# Side-chain changes at a nanobody interface with a stress responsive A/B barrel

The target was the Stress responsive A/B Barrel Domain protein from Verrucomicrobiota.

Target sequence: MLYHCVYFWLKPELTAEQRAEFRRGVETLKGIKSAAQVAVGVPAKTTPRPVIDASYDVALVVVCADVAAEAAYQVDPLHLAFVANFKTYWTRVQIYDSE

Starting nanobody, numbered sequentially like the target: EVQLQASGGGLVQPGGSLRLSCAASGIISSKYLRSWYRQAPGKQREVVATIIGERSANYQDSVEGRFTISRDMAKNTVYLQMNSLKPEDTAVYFCNAFDLRTLLDDYWGQGTQVTVSS

Modelled complex:
């Protein structure tokens, strides 16, 4: 299994409504059939530690069967629509891919 | 550095057609998401059509079947063929190139006005 973990930092000037809109947008990625699982979250309220980077606003975890499934995910119409609609909401994205 | 130059706007009657062009200078790979956006008076800018590579095109529901996005890799140019134009298509149209490798490098052309009125 390939784990595609994505972390978004959003523009600080976004309203609460715009942040909710972004969250709903990321949730639409659950419709992408090439992904085995899609999970969306925010920084958890675990005990703070220096090793925990809780500075991001939204986390996206996509589980794919292999590299080919991840490549299919990247070009899925739902993924491209998400990018086109929401790229102006973030200031930074960080990705970690593991298997 | 990527620079985009949009052209082809104008005044047209309802039912007419226009073809917008977006020429790019600089290095643009097939990994760029190329898009047309529009902004009508008093409204937010919205995505109209996107294309990645040569054939993976997507459209806003209100223009599907009437607009066609295409890409000429040799000329480094993206087109928007707009058919069956309606007054509600009146807007400033902007072309965009977004680097999917970085998810941060976002390039915009200047707007071109499209006006549909009788």
């Amino acid at each position: 299994m390939l784990y595609h973990c994505v972390y978004f930092w959003l523009k600080p000037e976004l309203t609460a409504e715009q942040r909710a809109e972004f969250r709903r947008g990321v949730e639409t990625l659950k419709g992408i059939k090439s992904a085995a699982q899609v999970a969306v979250g925010v920084p958890a309220k675990t005990t703070p530690r220096p090793v925990i980077d809780a500075s991001y606003d939204v986390a996206l975890v996509v589980v794919c069967a292999d590299v080919a499934a991840e490549a299919a995910y990247q070009v899925d119409p739902l993924h491209l629509a998400f990018v086109a609609n929401f790229k102006t909401y973030w200031t930074r994205v960080q990705i970690y891919d593991s298997e | 550095e990527v620079q985009l130059q949009a052209s082809g706007g104008g005044l047209v009657q309802p039912g007419g057609s226009l073809r917008l062009s977006c020429a790019a200078s600089g290095i643009i790979s097939s990994k760029y998401l190329r898009s047309w956006y529009r902004q009508a008076p008093g409204k937010q800018r919205e995505v109209v059509a996107t294309i990645i590579g040569e054939r993976s095109a997507n459209y806003q529901d209100s223009v599907e079947g009437r607009f066609t996005i295409s890409r000429d890799m040799a000329k480094n140019t993206v087109y928007l063929q707009m058919n069956s134009l309606k007054p509600e298509d009146t807007a400033v149209y902007f072309c965009n190139a977004f680097d999917l490798r970085t998810l941060l490098d976002d390039y915009w052309g200047q707007g071109t006005q499209v006006t549909v009125s009788s």

All structures and outcomes described here came from computation, and none was measured.

## CDR contacts along the target's helical face

The first trial made the swap L100M in the binder's CDR3, where leucine only grazed target L80 and V83. The modelled interface improved, and this variant became the template, the running best on which further swaps were made. M100 rested against V83, and binder I52 gained contact with target V75. The flexible, unbranched methionine probably reached the hydrophobic surface more easily.

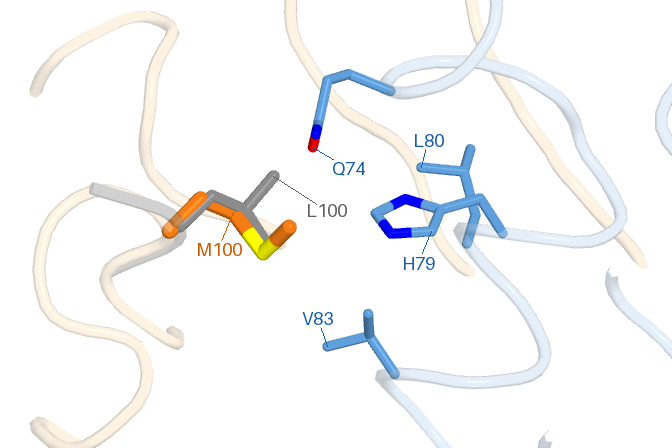
L100M near target H79, L80 and V83, with the old side chain gray, the new one orange and target residues blue. The close-ups each come from a single predicted structure, whose polar contacts are dashed; the description keeps to bonds found in a majority of the models.

In CDR2, A57E replaced an alanine at the fringe of target P77 and L80. The swap was predicted to be harmless but offered no gain and was not kept. Glutamate remained just as peripheral, perhaps leaving its charge in solvent, while binder S56 picked up contact with target V75.

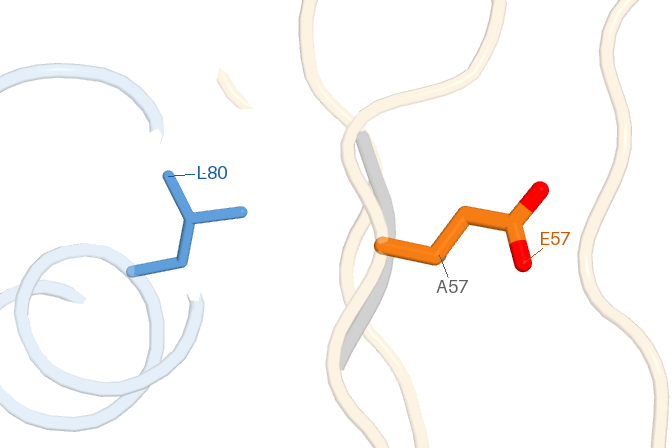
A57E beside target L80.

N96R+M100L+L104Y altered the binder's hydrogen bond to target K87, its packing on V83 and a faint contact with W90, T91 and R92, respectively. The modelled interface deteriorated sharply, and no reliable pose emerged. Arginine may have repelled K87, although the swaps were not separated.

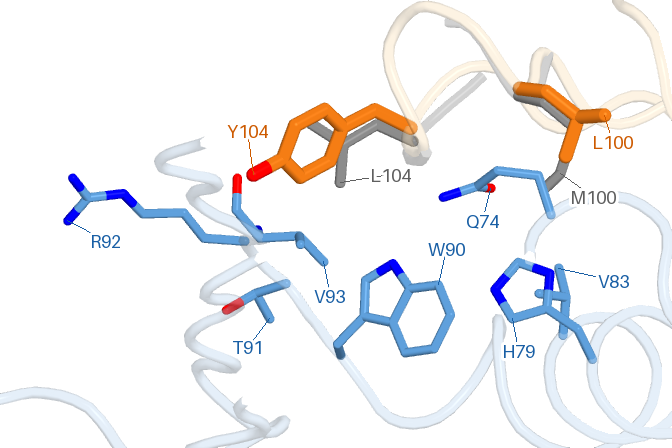
M100L and L104Y overlaid on the template's pose, near target V83, W90, T91 and R92.

The next trial was L33M+S35E+I52T. Binder L33 had lain against target L80 and V83, S35 had skimmed A84, and I52 had covered V75 and L80. The combination was predicted to be very harmful. E35 formed a salt bridge with target K87, M33 touched V83, A84 and K87, and T52 kept only L80. Binder Y37 moved its hydrogen bond from the A84 backbone to K87, while V47 lost A84 and N58 lost its packing on P77. The new charge pair apparently could not offset this rearrangement.

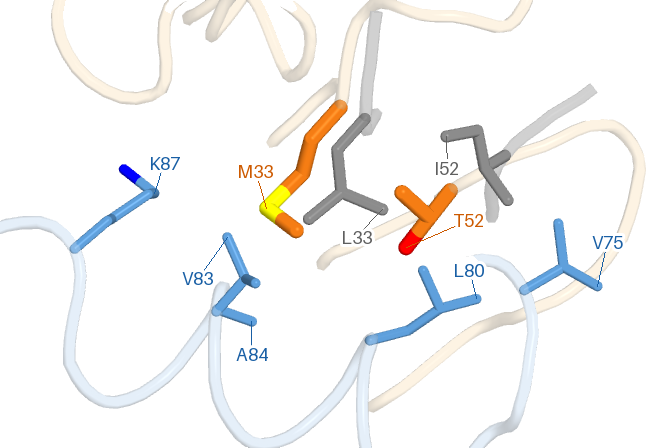
L33M and I52T among target V75, L80, V83, A84 and K87.

## CDR3 around target K87 and W90

N96E+F98Y+L103A changed the binder asparagine bonded to target K87, the phenylalanine lying on V83, K87 and W90, and the leucine that touched V93 and hydrogen-bonded through its backbone to W90. Predicted binding diminished greatly. The nanobody could not be placed with confidence, so the cause remained uncertain, but offering K87 an acidic partner did not rescue the combination.

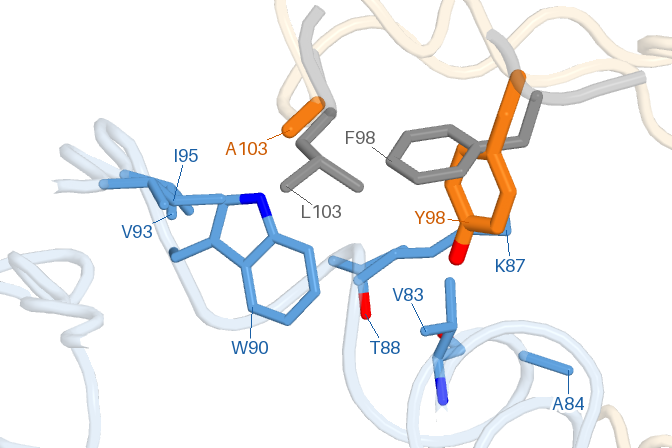
F98Y and L103A overlaid on the template's pose, near target V83, K87, W90 and V93.

S56N+L103P+D106S involved a binder serine marginal to target V75 and L80, the same leucine, and an aspartate that packed against K87 and formed a salt bridge with it. This set was predicted to be severely harmful and gave no dependable pose. Proline, which lacks an amide hydrogen, might have disturbed the backbone bond to W90, and serine removed a complementary charge.

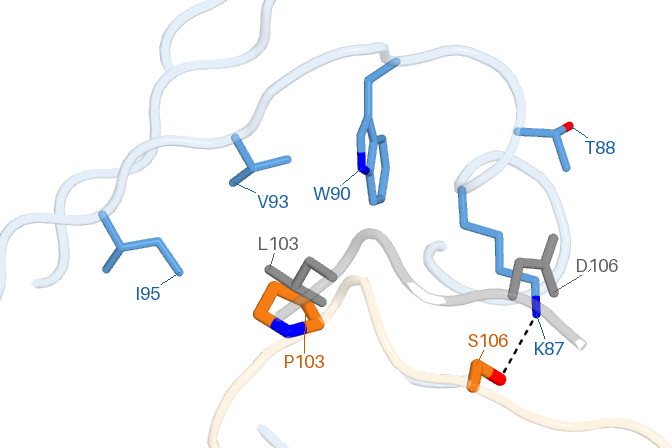
L103P and D106S with target K87, W90 and V93.

D106V changed only the binder's salt-bridge partner for target K87. The modelled interface deteriorated greatly, leaving no trustworthy pose. Valine can pack but cannot pair with a charge, so this single swap suggested that the carboxylate helped anchor CDR3.

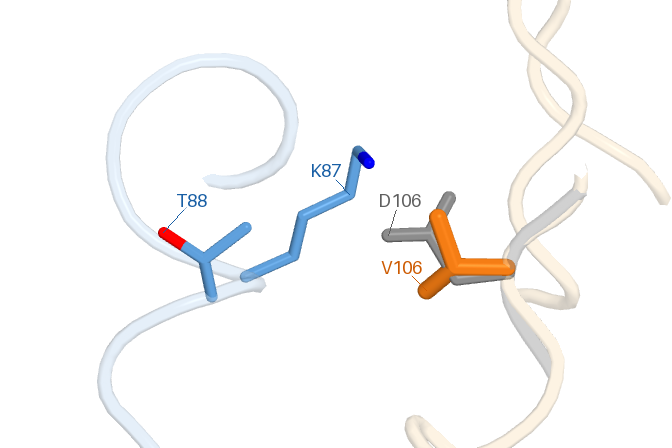
D106V overlaid on the template's pose, beside target K87 and T88.

L103F put an aromatic ring in place of the binder leucine that met target W90 and V93. It was predicted to diminish binding. F103 kept the backbone hydrogen bond and touched V83, W90 and V93, so lost contacts did not explain the result. Leucine's shape may simply have fitted better.

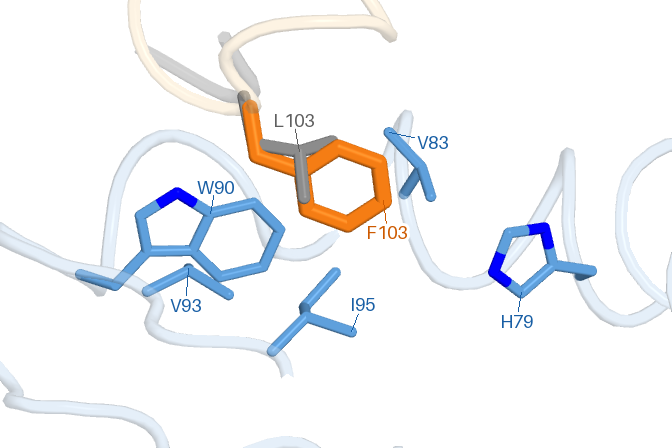
L103F near target V83, W90 and V93.

## CDR1 and CDR2 around target L80

L33Y enlarged the CDR1 leucine resting on target L80 and V83. The swap was predicted to be neutral, and the template stayed unchanged. Tyrosine preserved both contacts, while binder N58 gained L80 and M100 lost V83. The ring seemed an adequate substitute for leucine's nonpolar surface.

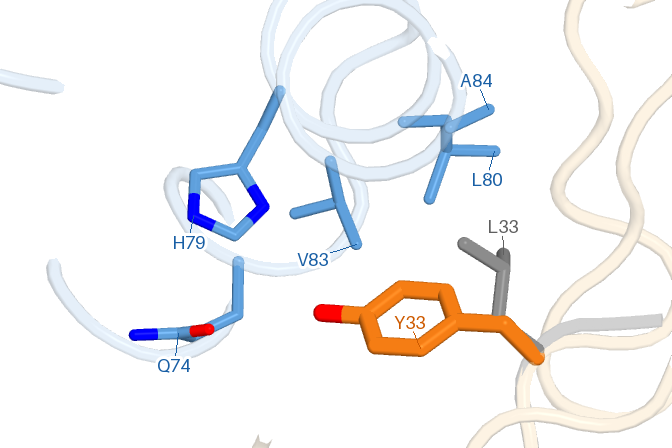
L33Y with target H79, L80, V83 and A84.

L33D placed a short, acidic side chain at the same leucine's site on L80 and V83. Here the prediction was a large loss of binding. Aspartate scarcely reached either residue, and packing also disappeared between binder F98 and target W90, and between binder D106 and target K87. A charge was probably poorly accommodated against this hydrophobic patch.

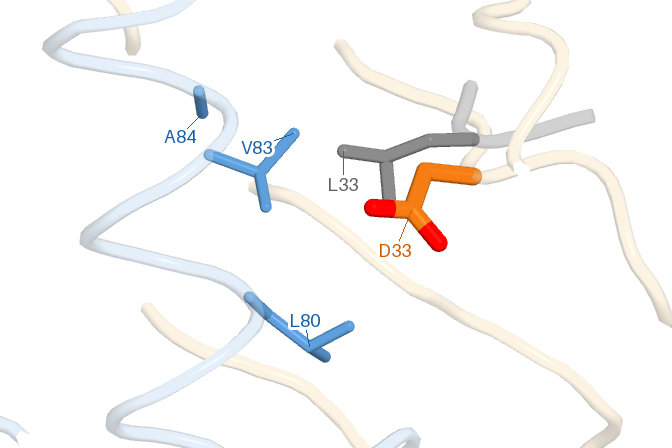
L33D facing target L80, V83 and A84.

In S30D+I52L+N58S, binder S30 had no persistent partner, I52 lay on target V75 and L80, and N58 touched P77 and hydrogen-bonded to its backbone. The trial was predicted to boost binding, and all three swaps entered the template. D30 stayed clear of the target, L52 retained L80, S58 preserved both interactions with P77, and binder T50 gained A84. CDR2 may have settled more closely on the helix, though no swap could be credited alone.

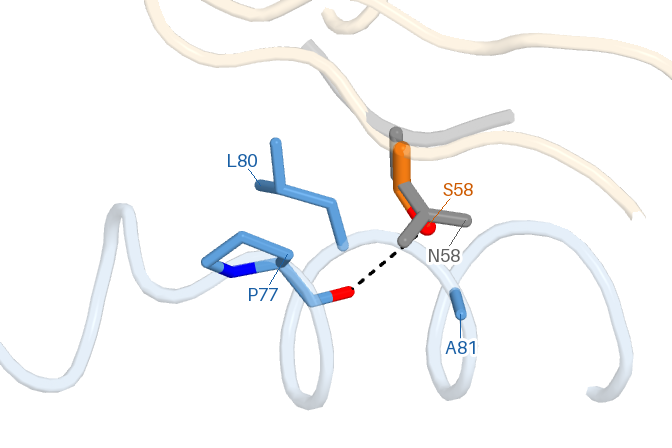
N58S beside target P77, L80 and A81.

## The rim and centre of the interface

L104W replaced a CDR3 leucine that brushed target W90, T91 and R92. The modelled interface was about as good as before, and the swap was not retained. Tryptophan settled against T91, a contact perhaps too exposed to contribute much.

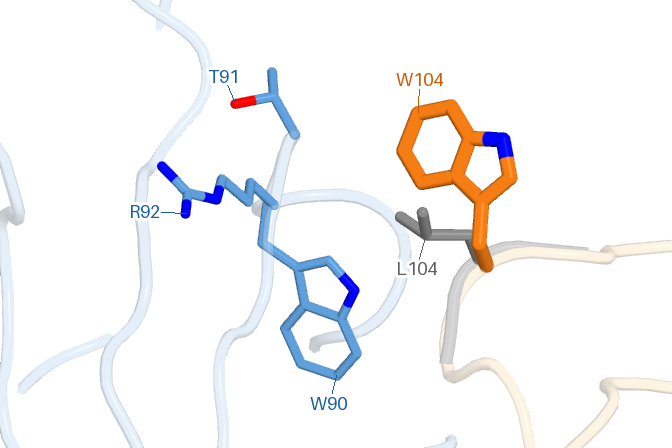
L104W alongside target W90, T91 and R92.

A57F+F98L+D106P changed the binder's peripheral alanine near target P77 and L80, its ring on V83, K87 and W90, and its salt bridge to K87. Together they were predicted to be very harmful. F57 stayed marginal, while L98 and P106 packed only on K87. Binder Y37 and S56 gained contacts, but L33 lost target A84 and T50 lost L80. Given D106V, the missing charge was a likely cause, possibly compounded by the missing ring.

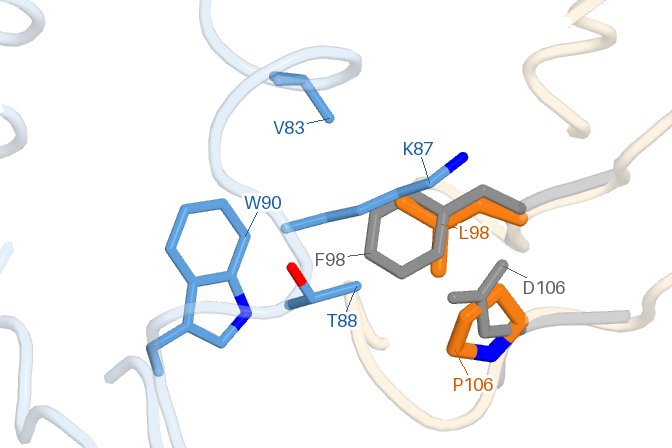
F98L and D106P with target V83, K87 and W90.

S35I introduced a branched hydrophobic residue where the CDR1 serine had barely reached target A84. Predicted binding was essentially unchanged, so the template kept serine. I35 packed against A84 and K87, binder Y37 bonded to K87, and V47 reached target N85. However, binder L33 lost A84 and T50 lost L80 and A84, suggesting that gains and losses cancelled.

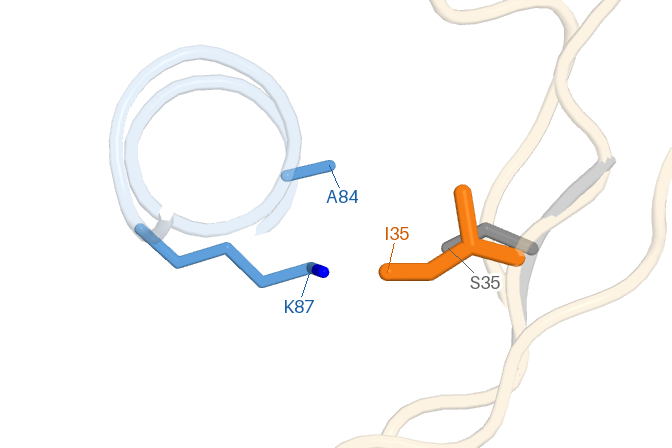
S35I next to target A84 and K87.

D30S+Y32F+S56A altered two CDR1 residues without lasting target contacts and the CDR2 serine bordering target V75 and L80. The set was predicted to be harmless, without benefit, and was not carried forward. S30 and F32 remained disengaged, and the new packing of A56 on V75 apparently mattered little.

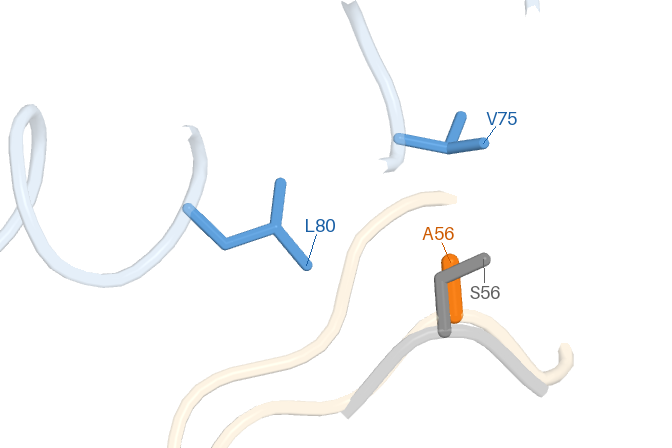
S56A near target V75 and L80.

A57L returned to the binder alanine at the edge of target P77 and L80. The modelled interface held level, and alanine was retained. Leucine made no firmer contact, and binder T50 lost its packing on L80 and A84. As with glutamate, the side chain probably pointed away from the target.

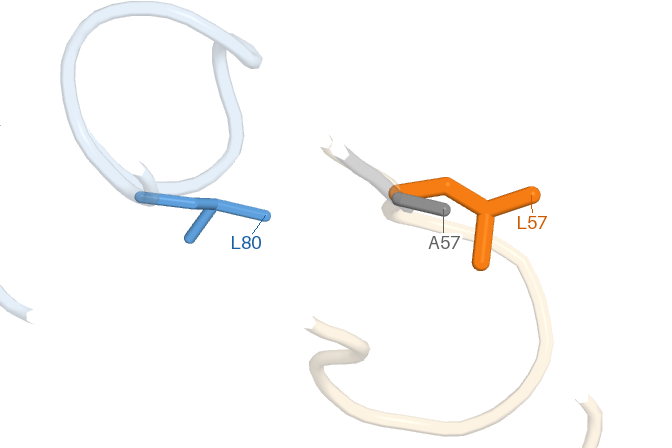
A57L beside target L80.

L103V shortened the CDR3 leucine that lay on target V93 and bonded through its backbone to W90. The swap was predicted to be harmful. Both interactions survived, so the contacts gave no clear explanation. Since the larger phenylalanine had also fared worse, leucine's particular size and shape seemed to suit this site.

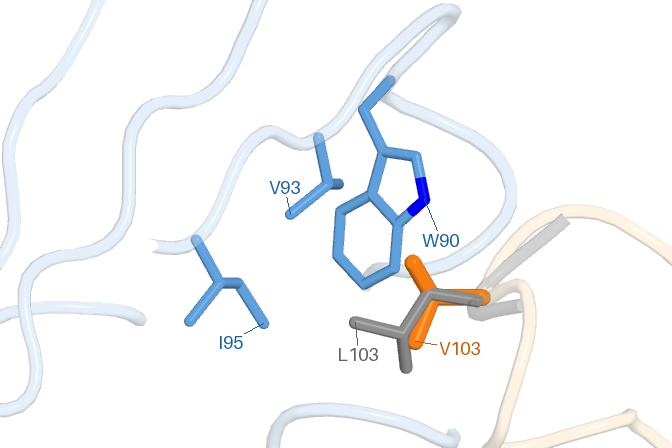
L103V with target W90, V93 and I95.

T50A+A57L+F98I replaced the binder threonine on target L80 and A84, the peripheral alanine, and the phenylalanine spanning V83, K87 and W90. The modelled interface deteriorated markedly. A50 lost steady contact, L57 stayed marginal, and I98 no longer reached W90, although binder L103 now packed there. Because A57L alone had been neutral, reduced packing at position 50, 98 or both was the likelier cause.

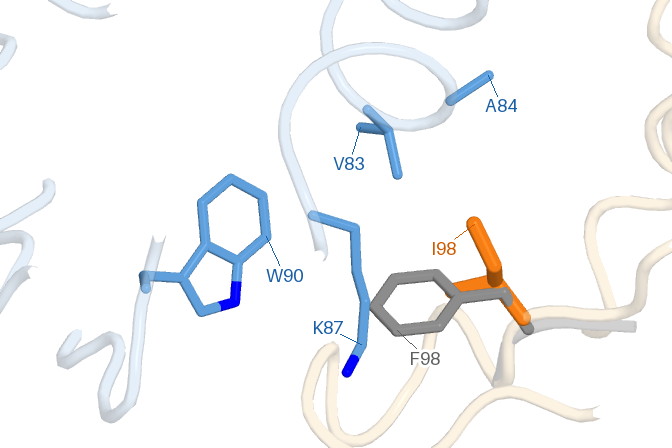
F98I among target V83, A84, K87 and W90.

L52F+F98L+L103F exchanged leucine and phenylalanine at binder sites touching, respectively, target L80, the V83, K87 and W90 cluster, and W90 with V93. The trial was predicted to diminish binding greatly, and no credible pose was found. L103F had already been unfavorable alone, and removing the F98 ring may have added to the cost; the effect of L52F was unresolved.

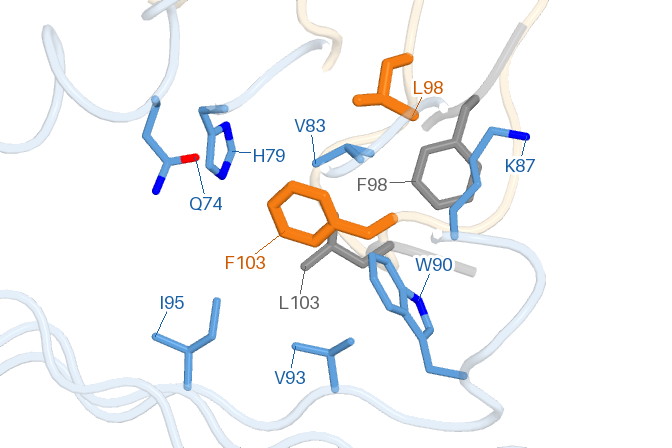
L103F and F98L near target V83, K87, W90 and V93.

## The interface as a whole

The best design carried S30D+I52L+N58S+L100M. Its interface was modelled with confidence and was predicted to be much better than that of the starting nanobody.

Final sequence: EVQLQASGGGLVQPGGSLRLSCAASGIISDKYLRSWYRQAPGKQREVVATILGERSASYQDSVEGRFTISRDMAKNTVYLQMNSLKPEDTAVYFCNAFDMRTLLDDYWGQGTQVTVSS

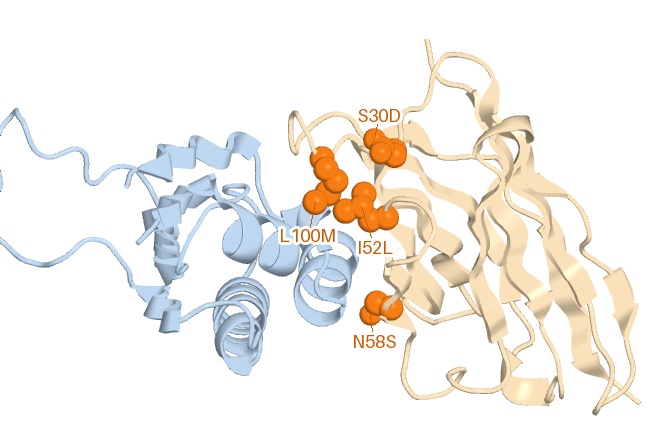
The final complex, with the target pale blue, the binder pale orange and side chains that differ from the start as orange spheres.

The predictions favored nonpolar cover over target L80, V83 and A84, supplied by binder L33, T50, L52 and M100. Methionine was preferred to leucine at 100, and position 33 accepted tyrosine but not aspartate. Framework V47 packed on A84, while binder Y37 and S58 hydrogen-bonded to the target backbone at A84 and P77. L52 and S58 were favored only as part of a set with D30.

In CDR3, the predictions favored aspartate at 106 to pair with target K87, and leucine at 103 against V93, with its backbone bonded to W90. They also supported keeping the polar N96 beside K87 and the F98 ring across V83, K87 and W90, although these were changed only in combinations. Extra bulk at binder positions 35, 57 and 104 brought no predicted gain. The clearest changes to avoid were removing the charge at 106, putting an acid at 33, and making the side chain at 103 either larger or smaller.